Mutations in an antibody Fv directed at the Piwi-like protein 2 PAZ domain

The target was the PAZ domain of human Piwi-like protein 2: CVLDVMHAIYQQNKEHFQDECTKLLVGNIVITRYNNRTYRIDDVDWNKTPKDSFTMSDGKEITFLEYYSKNYGITVKEEDQPLLIHRPSERQDNHGMLLKGEILLLPELSFMTG

The starting Fv, numbered sequentially along each chain, was: VH: QVQLQESGPGLVKPSETLSLTCTVSGFSDNSYSSHWVRQAPGKGLEWLGVIPALGETDYNTPFTSRLTISVDTSKNQFSLKLSSVTAADTAVYYCARMGDEVLAHWGQGTLVTVSS VL: EIVLTQSPDFQSVTPKEKVTITCRASQSVDSYLHWYQQKPDQSPKLLIKHASELVSGIPSRFSGSGSGTDFTLTINSLEAEDAATYYCQQLYGRPLTFGQGTKLEIK

Predicted starting complex, target first:
């Protein structure tokens, strides 16, 4: 998984770990097996972990840990890993409105396609 | 304690749409995913699809063009529609709900027979 | 798709004997492999979660083991009420899949 790649980079170059991860990962395609999807990695959020929460459409807060457990039956093991960012293509309607959002992925549950 | 109950017609004509509803009762957390599974007579269990509390529905590959799963949270119900049915769709249909990281809660099942 | 293959398909067993049912996955499912019991005209009942965790209320004669691709359900000292069909099921990846089932009968 991508998390294993990150661990290997850390052991080789602790001082430039984040820059080396960004260079290696950004632009690559990963697969998430739990939902059978592919995503391009556009960035890494070094300040978020699976312990952070997000707001559901009904206003309730849920952590990424709870989301994967309750939706997919998956226990996230590394609670301090950083998050991967996928930015879907923006859609612009005839009035210039931008439709956008970020999809956050866990390195532990993401697999390189090559 | 979560309880699930399937309801809907037991007989459907070929080429028509099979429609079922699962009613969820008891203490229930709406953040758990809800699933449909079927079992043809004398055969094994086949996962049809899921509707999560947040995110997109997902369907087993053979059913992507015929299957729709939807939810009505105000009624604590989720539903299945399977279009263009044939005799091969005759099965017991189960609704199931995630709990403790497994499909822990199952309805009693309802037999749907596809026959002219 | 992750294919789960159970063995045997059918077994007739004398009470008090040990029964072993295997489940092999076509690729690793880590420990996200679960076992269900299904009696005629009933819905599946969860026995073992995460390969080896016995569910509360299930008799201790049931146990599970394995990880990755090879898993085993064991019934130590079979009881008459254990006559049923047993399924393994994986939650590692979608589409979710079940083994083809193992039917146990009591002699």
């Amino acid at each position: 998984c991508v998390l294993d790649v990150m661990h290997a980079i850390y052991q080789q170059n602790k001082e430039h770990f984040q820059d080396e991860c960004t260079k290696l990962l950004v632009g690559n395609i990963v697969i998430t097996r739990y939902n059978n999807r592919t995503y391009r990695i556009d960035d890494v959020d070094w300040n978020k972990t699976p312990k952070d929460s997000f707001t559901m459409s009904d206003g309730k807060e849920i952590t990424f840990l709870e989301y994967y457990s309750k939706n997919y039956g998956i226990t996230v093991k590394e609670e301090d890993q950083p998050l991967l960012i996928h930015r879907p293509s923006e859609r612009q309607d005839n009035h210039g409105m931008l439709l956008k959002g970020e999809i956050l992925l866990l390195p532990e549950l993401s697999f390189m396609t090559g | 304690q979560v309880q699930l109950q399937e309801s809907g017609p037991g007989l459907v004509k070929p080429s028509e749409t099979l429609s079922l509803t699962c009613t969820v009762s008891g203490f229930s957390d709406n953040s758990y995913s809800s699933h449909w599974v079927r079992q043809a007579p004398g055969k094994g269990l086949e996962w049809l699809g899921v509707i999560p509390a947040l995110g997109e529905t997902d369907y087993n590959t053979p059913f992507t063009s015929r299957l729709t799963i939807s939810v009505d949270t105000s009624k604590n119900q989720f539903s299945l529609k399977l279009s263009s049915v044939t005799a091969a769709d005759t099965a017991v249909y189960y609704c199931a709900r995630m709990g403790d990281e497994v499909l822990a809660h199952w309805g009693q099942g309802t037999l749907v027979t596809v026959s002219s | 798709e992750i294919v789960l293959t159970q063995s045997p398909d059918f077994q007739s067993v004398t009470p008090k004997e040990k029964v072993t049912i295997t489940c092999r996955a076509s690729q690793s499912v880590d420990s996200y492999l679960h076992w269900y019991q299904q009696k005629p005209d009933q819905s599946p009942k969860l026995l073992i979660k995460h390969a080896s965790e016995l569910v509360s209320g299930i008799p201790s004669r049931f146990s599970g083991s394995g990880s990755g691709t090879d898993f085993t359900l064991t019934i130590n000292s079979l009881e008459a009420e254990d006559a049923a069909t047993y399924y393994c099921q994986q939650l590692y990846g979608r589409p979710l899949t079940f083994g083809q089932g193992t039917k146990l009968e009591i002699k």

All structures and binding outcomes described here were predicted by computation, not measured.

The first design combined heavy-chain S33M and L54I. The serine had hydrogen-bonded to the backbone of target K70 and N71, and the leucine had rested against target F54. Relative to the starting Fv, which remained the template, the pair greatly weakened the predicted association. The isoleucine still reached F54, but the methionine touched N71 without the hydrogen bonds, a plausible source of the loss.

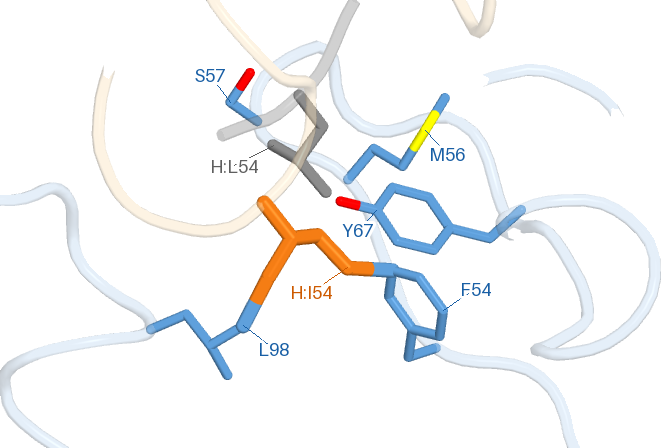
Heavy-chain L54I is shown with the old side chain in gray, the new in orange, and target residues including F54 and Y67 in blue. The close-ups each come from a single predicted structure, whose polar contacts are dashed; the description keeps to bonds found in a majority of the models.

Heavy-chain D58T and E101T replaced an aspartate that grazed target N35 and R37 and a glutamate hydrogen-bonded to target S69 and T75. The computed effect on binding was strongly unfavorable. Heavy-chain T101 lay against S69 and G73 without those bonds, probably for lack of reach, although either mutation could have been responsible.

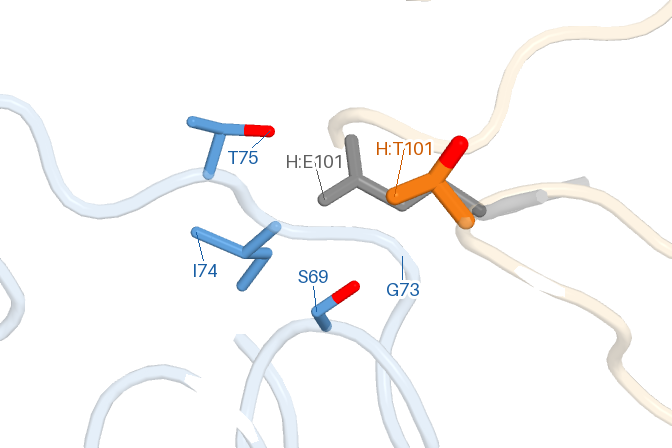
Heavy-chain E101T is shown with target S69, G73 and T75.

Heavy-chain D29E and Y32D altered residues that met target K70 through a salt bridge and packing, respectively. Light-chain R94L accompanied them, replacing an arginine lying against target Y34 and Y72. The modelled interaction lost much of its strength. Both acids paired with K70, and the leucine contacted Y34, N35 and Y72. An added charge pair may have been poor compensation for the tyrosine's packing.

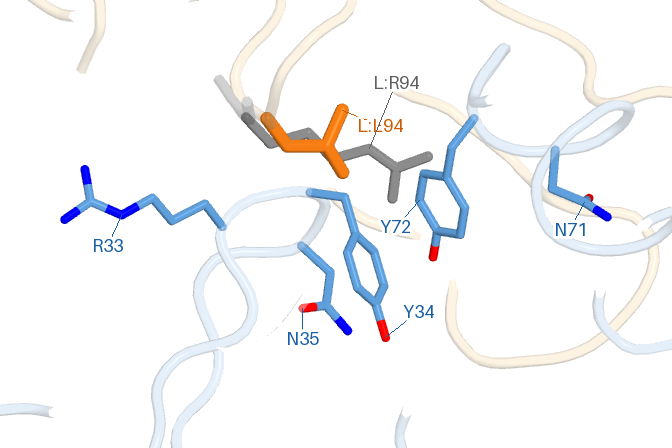
Light-chain R94L is shown with target R33, Y34, N35 and Y72.

Light-chain R94L was next combined with heavy-chain E101Q, at the position bonded to target S69 and T75, and light-chain L91N, where leucine had brushed target Y72. These mutations boosted predicted binding, and the design became the template. The glutamine kept the hydrogen bonds, so they needed no charge. Light-chain L94 lay against target Y34 and N35 and gained a backbone hydrogen bond to N36. Its presence here suggested that the preceding loss had come from the heavy-chain mutations.

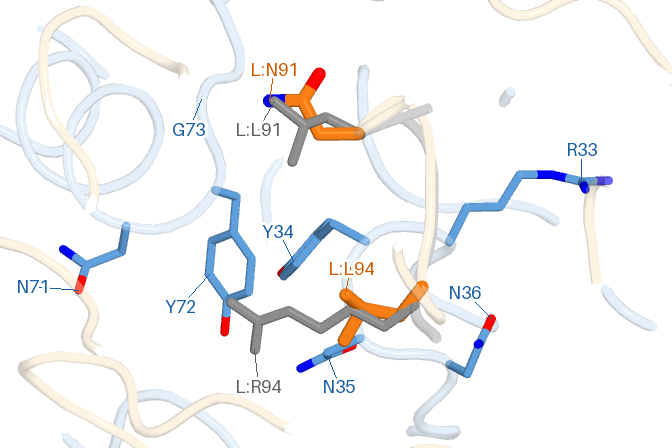
Light-chain R94L and L91N are shown with target Y34, N35, N36 and Y72.

Heavy-chain T57K changed a residue whose backbone bonded to target R37, while light-chain L94N changed the leucine beside target Y34 and N35. The predicted hold on the target was essentially unchanged, and the template was kept. The bond to R37 survived, as a main-chain contact can, and the asparagine preserved the packing while bonding to the Y34 backbone. That site apparently accepted a polar side chain too.

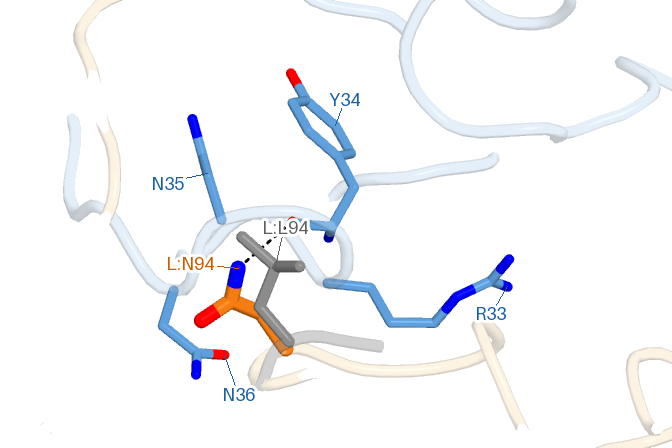
Light-chain L94N is shown with target Y34, N35 and N36.

Heavy-chain P52L replaced a CDR-H2 proline touching target N71, and light-chain Y32N removed a tyrosine that contacted target I74 and the T75 backbone. The pair strengthened the predicted association and was carried forward. The leucine reached both N71 and Y72, whereas the asparagine only skimmed G73. Broader packing in CDR-H2 may have outweighed the lost light-chain contacts, though neither mutation was tested alone.

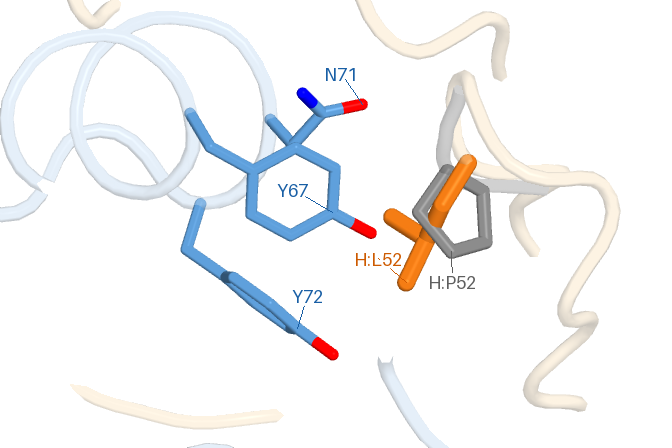
Heavy-chain P52L is shown with target Y67, N71 and Y72.

Heavy-chain Y32E and D58E were tried with light-chain D30Y. The old residues had, respectively, leaned on target K70, formed a salt bridge with R37 and grazed K77. The computed effect on binding was negligible, leaving the template in place. Both glutamates preserved their predecessors' contacts, which probably explained the tolerance, and the new tyrosine found no lasting partner.

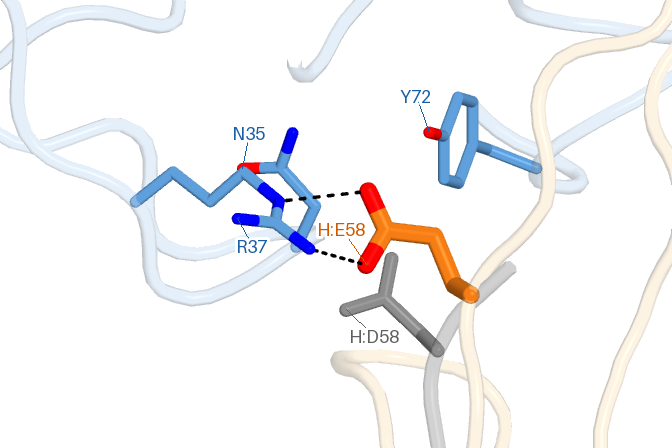
Heavy-chain D58E is shown with target N35, R37 and Y72.

Heavy-chain L52R and light-chain L94M exchanged leucines that lay against target N71 and Y72, and against Y34, N35 and Y72, respectively. The modelled interaction gained slightly in strength, making this design the template. The arginine kept the packing and added hydrogen bonds to Y72 and the N71 backbone, as its long stem and polar tip allow. The methionine left Y72 and shifted its backbone bond from Y34 to N36. Either could have supplied the small gain.

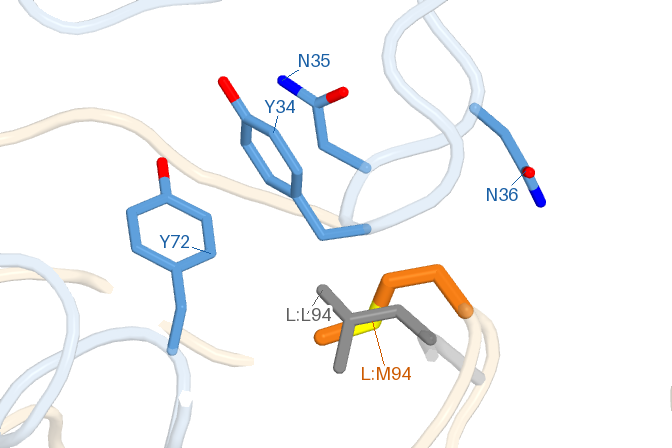
Light-chain L94M is shown with target Y34, N35, N36 and Y72.

Heavy-chain R52F and light-chain M94L revisited those contacts, together with heavy-chain M98N at a residue only loosely touching target S69 through G73. The mutations did not appreciably alter predicted binding and were not retained. The phenylalanine covered N71 and Y72, the leucine stayed beside N35, and the asparagine bonded to the K70 backbone. The arginine's hydrogen bonds thus seemed replaceable.

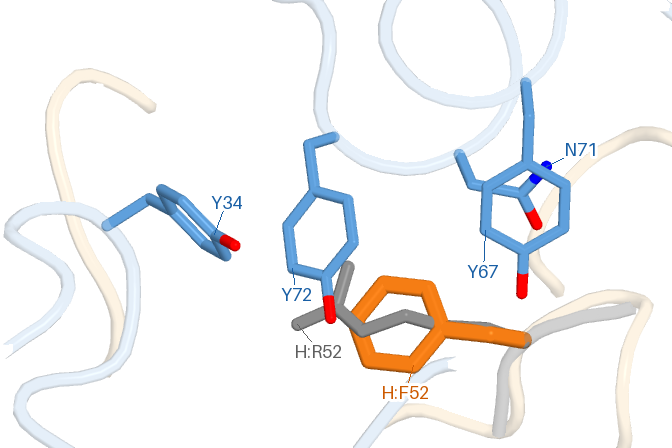
Heavy-chain R52F is shown with target Y67, N71 and Y72.

Heavy-chain Q101S shortened the side chain bonded to target S69 and T75, and light-chain M94N replaced the methionine against target Y34 and N35. The predicted hold stayed about the same, as did the template. The serine touched S69 and G73 without the hydrogen bonds, and the asparagine contacted N35 and the R33 backbone. Losing the bonds to S69 and T75 was therefore unlikely to explain the earlier threonine result by itself.

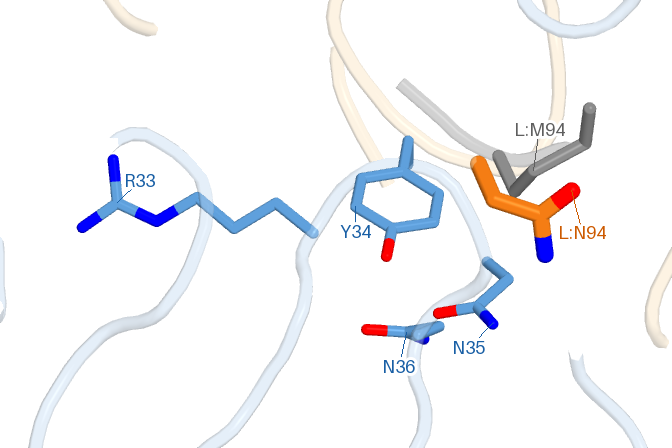
Light-chain M94N is shown with target R33, Y34 and N35.

Heavy-chain M98S and light-chain N91V changed residues in glancing contact with target Y72 and G73, while light-chain M94K changed the one against Y34 and N35. Relative to the template, they greatly weakened the predicted association. No reliable binding arrangement emerged, so the contacts could not explain the loss.

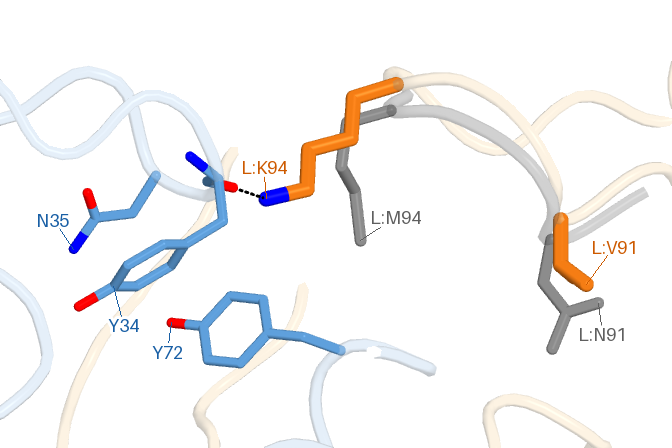
Light-chain M94K and N91V are shown with target Y34, N35 and Y72, the old binder laid onto the new pose.

Heavy-chain R52D and A53P replaced the arginine on target N71 and Y72 and an alanine whose backbone bonded to target Y67 and N71. The computed effect on binding was strongly unfavorable, and the Fv could not be placed with confidence. Proline lacks an amide hydrogen and restricts loop shape, while aspartate offers little packing surface, but both explanations remained conjecture.

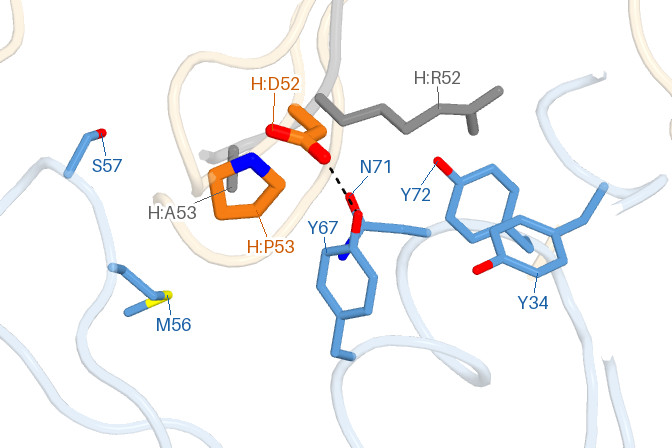
Heavy-chain A53P and R52D are shown with target Y67, N71 and Y72.

Heavy-chain E56S, T57S and D58Q came next. The glutamate had hydrogen-bonded to target Y67 and Y72, while the threonine backbone and the aspartate's charge had engaged target R37. The modelled interaction was far weaker than the template's. The serines made only marginal contact, and the glutamine bonded to the N35 backbone with no salt bridge to R37. Neighboring loop contacts with Y67 also vanished, suggesting that this segment helped seat CDR-H2.

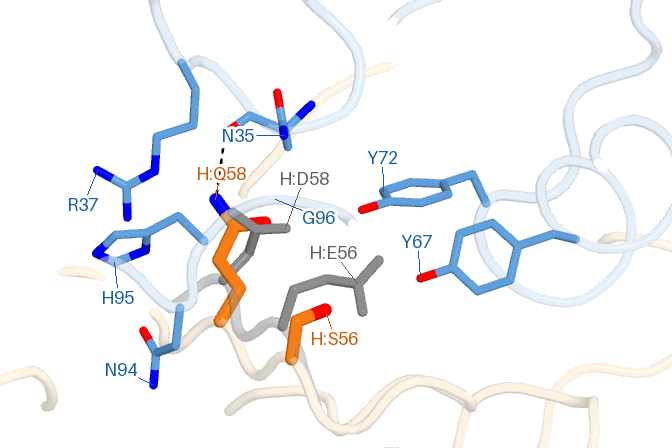
Heavy-chain E56S and D58Q are shown with target N35, R37, Y67 and Y72.

Heavy-chain R52L and light-chain M94L restored the leucines at the positions facing target N71 and Y72 and target Y34 and N35. Light-chain S52T, at a residue with no stable target contact, accompanied them. Predicted binding was hardly altered, and the template stood. The leucines both touched Y72 and the threonine remained unengaged, consistent with arginine and methionine having offered only a marginal advantage.

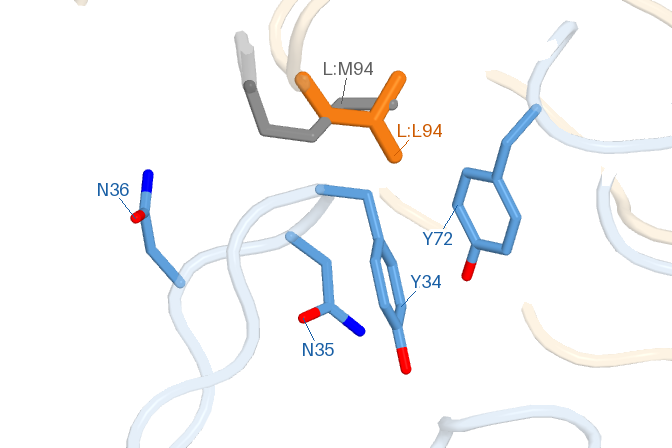
Light-chain M94L is shown with target Y34, N35 and Y72.

Heavy-chain S31L, S33L and R52V put aliphatic side chains in place of residues hydrogen-bonded along target K70, N71 and Y72. The predicted hold loosened sharply, and no dependable pose was found. As in the first design, enlarging heavy-chain S33 may have disrupted a close polar fit, though the other mutations could have contributed.

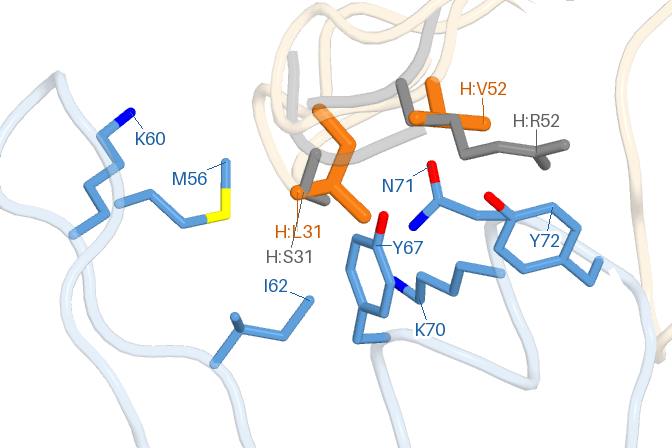
Heavy-chain R52V and S31L are shown with target Y67, K70, N71 and Y72.

Heavy-chain R52Y and Q101L replaced the arginine bonded to target N71 and Y72 and the glutamine bonded to target S69 and T75. The predicted association weakened greatly, and the pose was too uncertain to interpret. Since phenylalanine had been tolerated at heavy-chain position 52, suspicion fell on the leucine or on the tyrosine's extra hydroxyl.

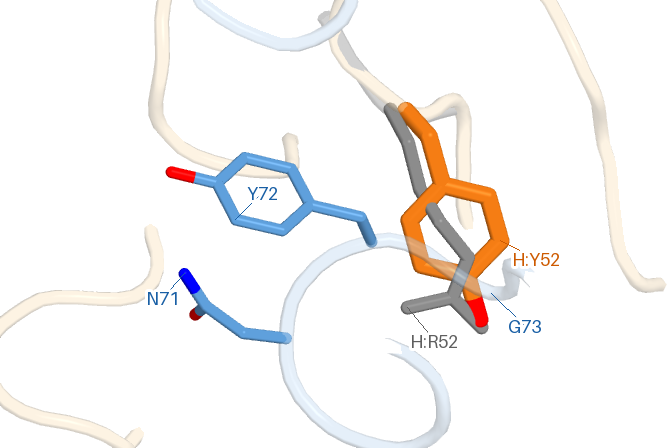
Heavy-chain R52Y is shown with target N71, Y72 and G73, the old binder laid onto the new pose.

Heavy-chain G55N and Q101N changed a glycine whose backbone bonded to target N94 and shortened the glutamine facing target S69 and T75. The computed effect on binding was strongly unfavorable. Heavy-chain N101 kept its hydrogen bonds, but heavy-chain N55 lost touch with the target, and heavy-chain R52 came near the like charge of target R37. Glycine may have permitted a loop conformation that asparagine disturbed.

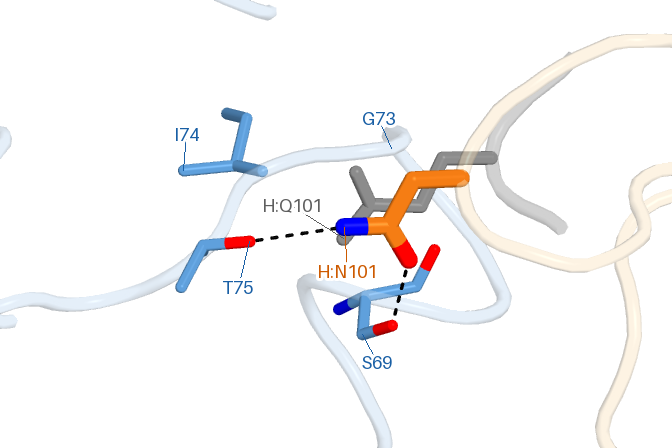
Heavy-chain Q101N is shown with target S69, G73 and T75.

Heavy-chain R52N and Q101L again changed the partners of target N71 and Y72 and of target S69 and T75. The modelled interaction lost much strength against the template. The asparagine bonded to Y67 and Y72 but no longer packed against Y72, and the leucine touched S69 and G73 without hydrogen bonding. Both designs containing heavy-chain Q101L fared badly, hinting that this polar patch disfavored leucine.

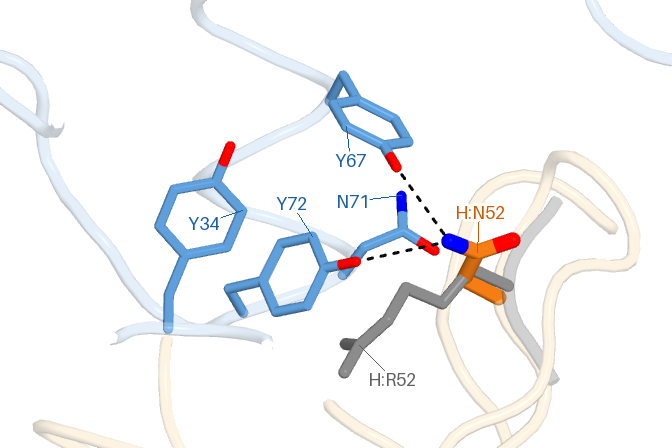
Heavy-chain R52N is shown with target Y67, N71 and Y72.

The best design overall carried heavy-chain P52R and E101Q with light-chain Y32N, L91N and R94M. It was predicted to bind far better than the starting Fv, through a confidently modelled interface. Its sequence was: VH: QVQLQESGPGLVKPSETLSLTCTVSGFSDNSYSSHWVRQAPGKGLEWLGVIRALGETDYNTPFTSRLTISVDTSKNQFSLKLSSVTAADTAVYYCARMGDQVLAHWGQGTLVTVSS VL: EIVLTQSPDFQSVTPKEKVTITCRASQSVDSNLHWYQQKPDQSPKLLIKHASELVSGIPSRFSGSGSGTDFTLTINSLEAEDAATYYCQQNYGMPLTFGQGTKLEIK

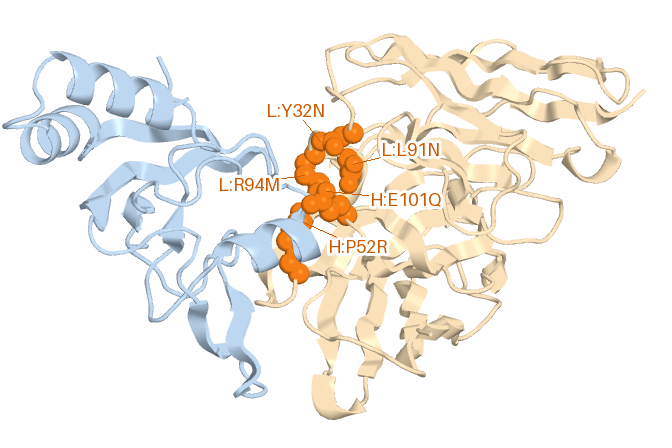
The final complex is shown with the target in pale blue, the binder in pale orange, and side chains that differ from the start as orange spheres.

The predictions favored a binder that gripped target Y67 through Y72 with its heavy chain. In CDR-H1, this meant an acid at position 29 for target K70, and small hydrogen-bonding serines at 31 and 33 for target K70 and N71. In CDR-H2, position 52 suited arginine, leucine or phenylalanine, each able to span target N71 and Y72. The rest of that heavy-chain loop was best conserved: A53 and G55 for backbone contacts, L54 for the hydrophobic patch of target F54, M56, Y67, M97 and L99, E56 for target Y67 and Y72, and an acid at 58 for target R37.

Elsewhere, the predictions accepted glutamine or serine at heavy-chain 101, near target S69, and neutral methionine, leucine or asparagine at light-chain 94, against target N35. They disfavored designs with bulk at heavy-chain 33, short side chains or tyrosine at 52, proline at 53, asparagine at 55, loss of the acids at 56 and 58, or leucine at 101, as well as the design with lysine at light-chain 94. Because every mutation was made alongside others, these preferences remained inferences from combinations.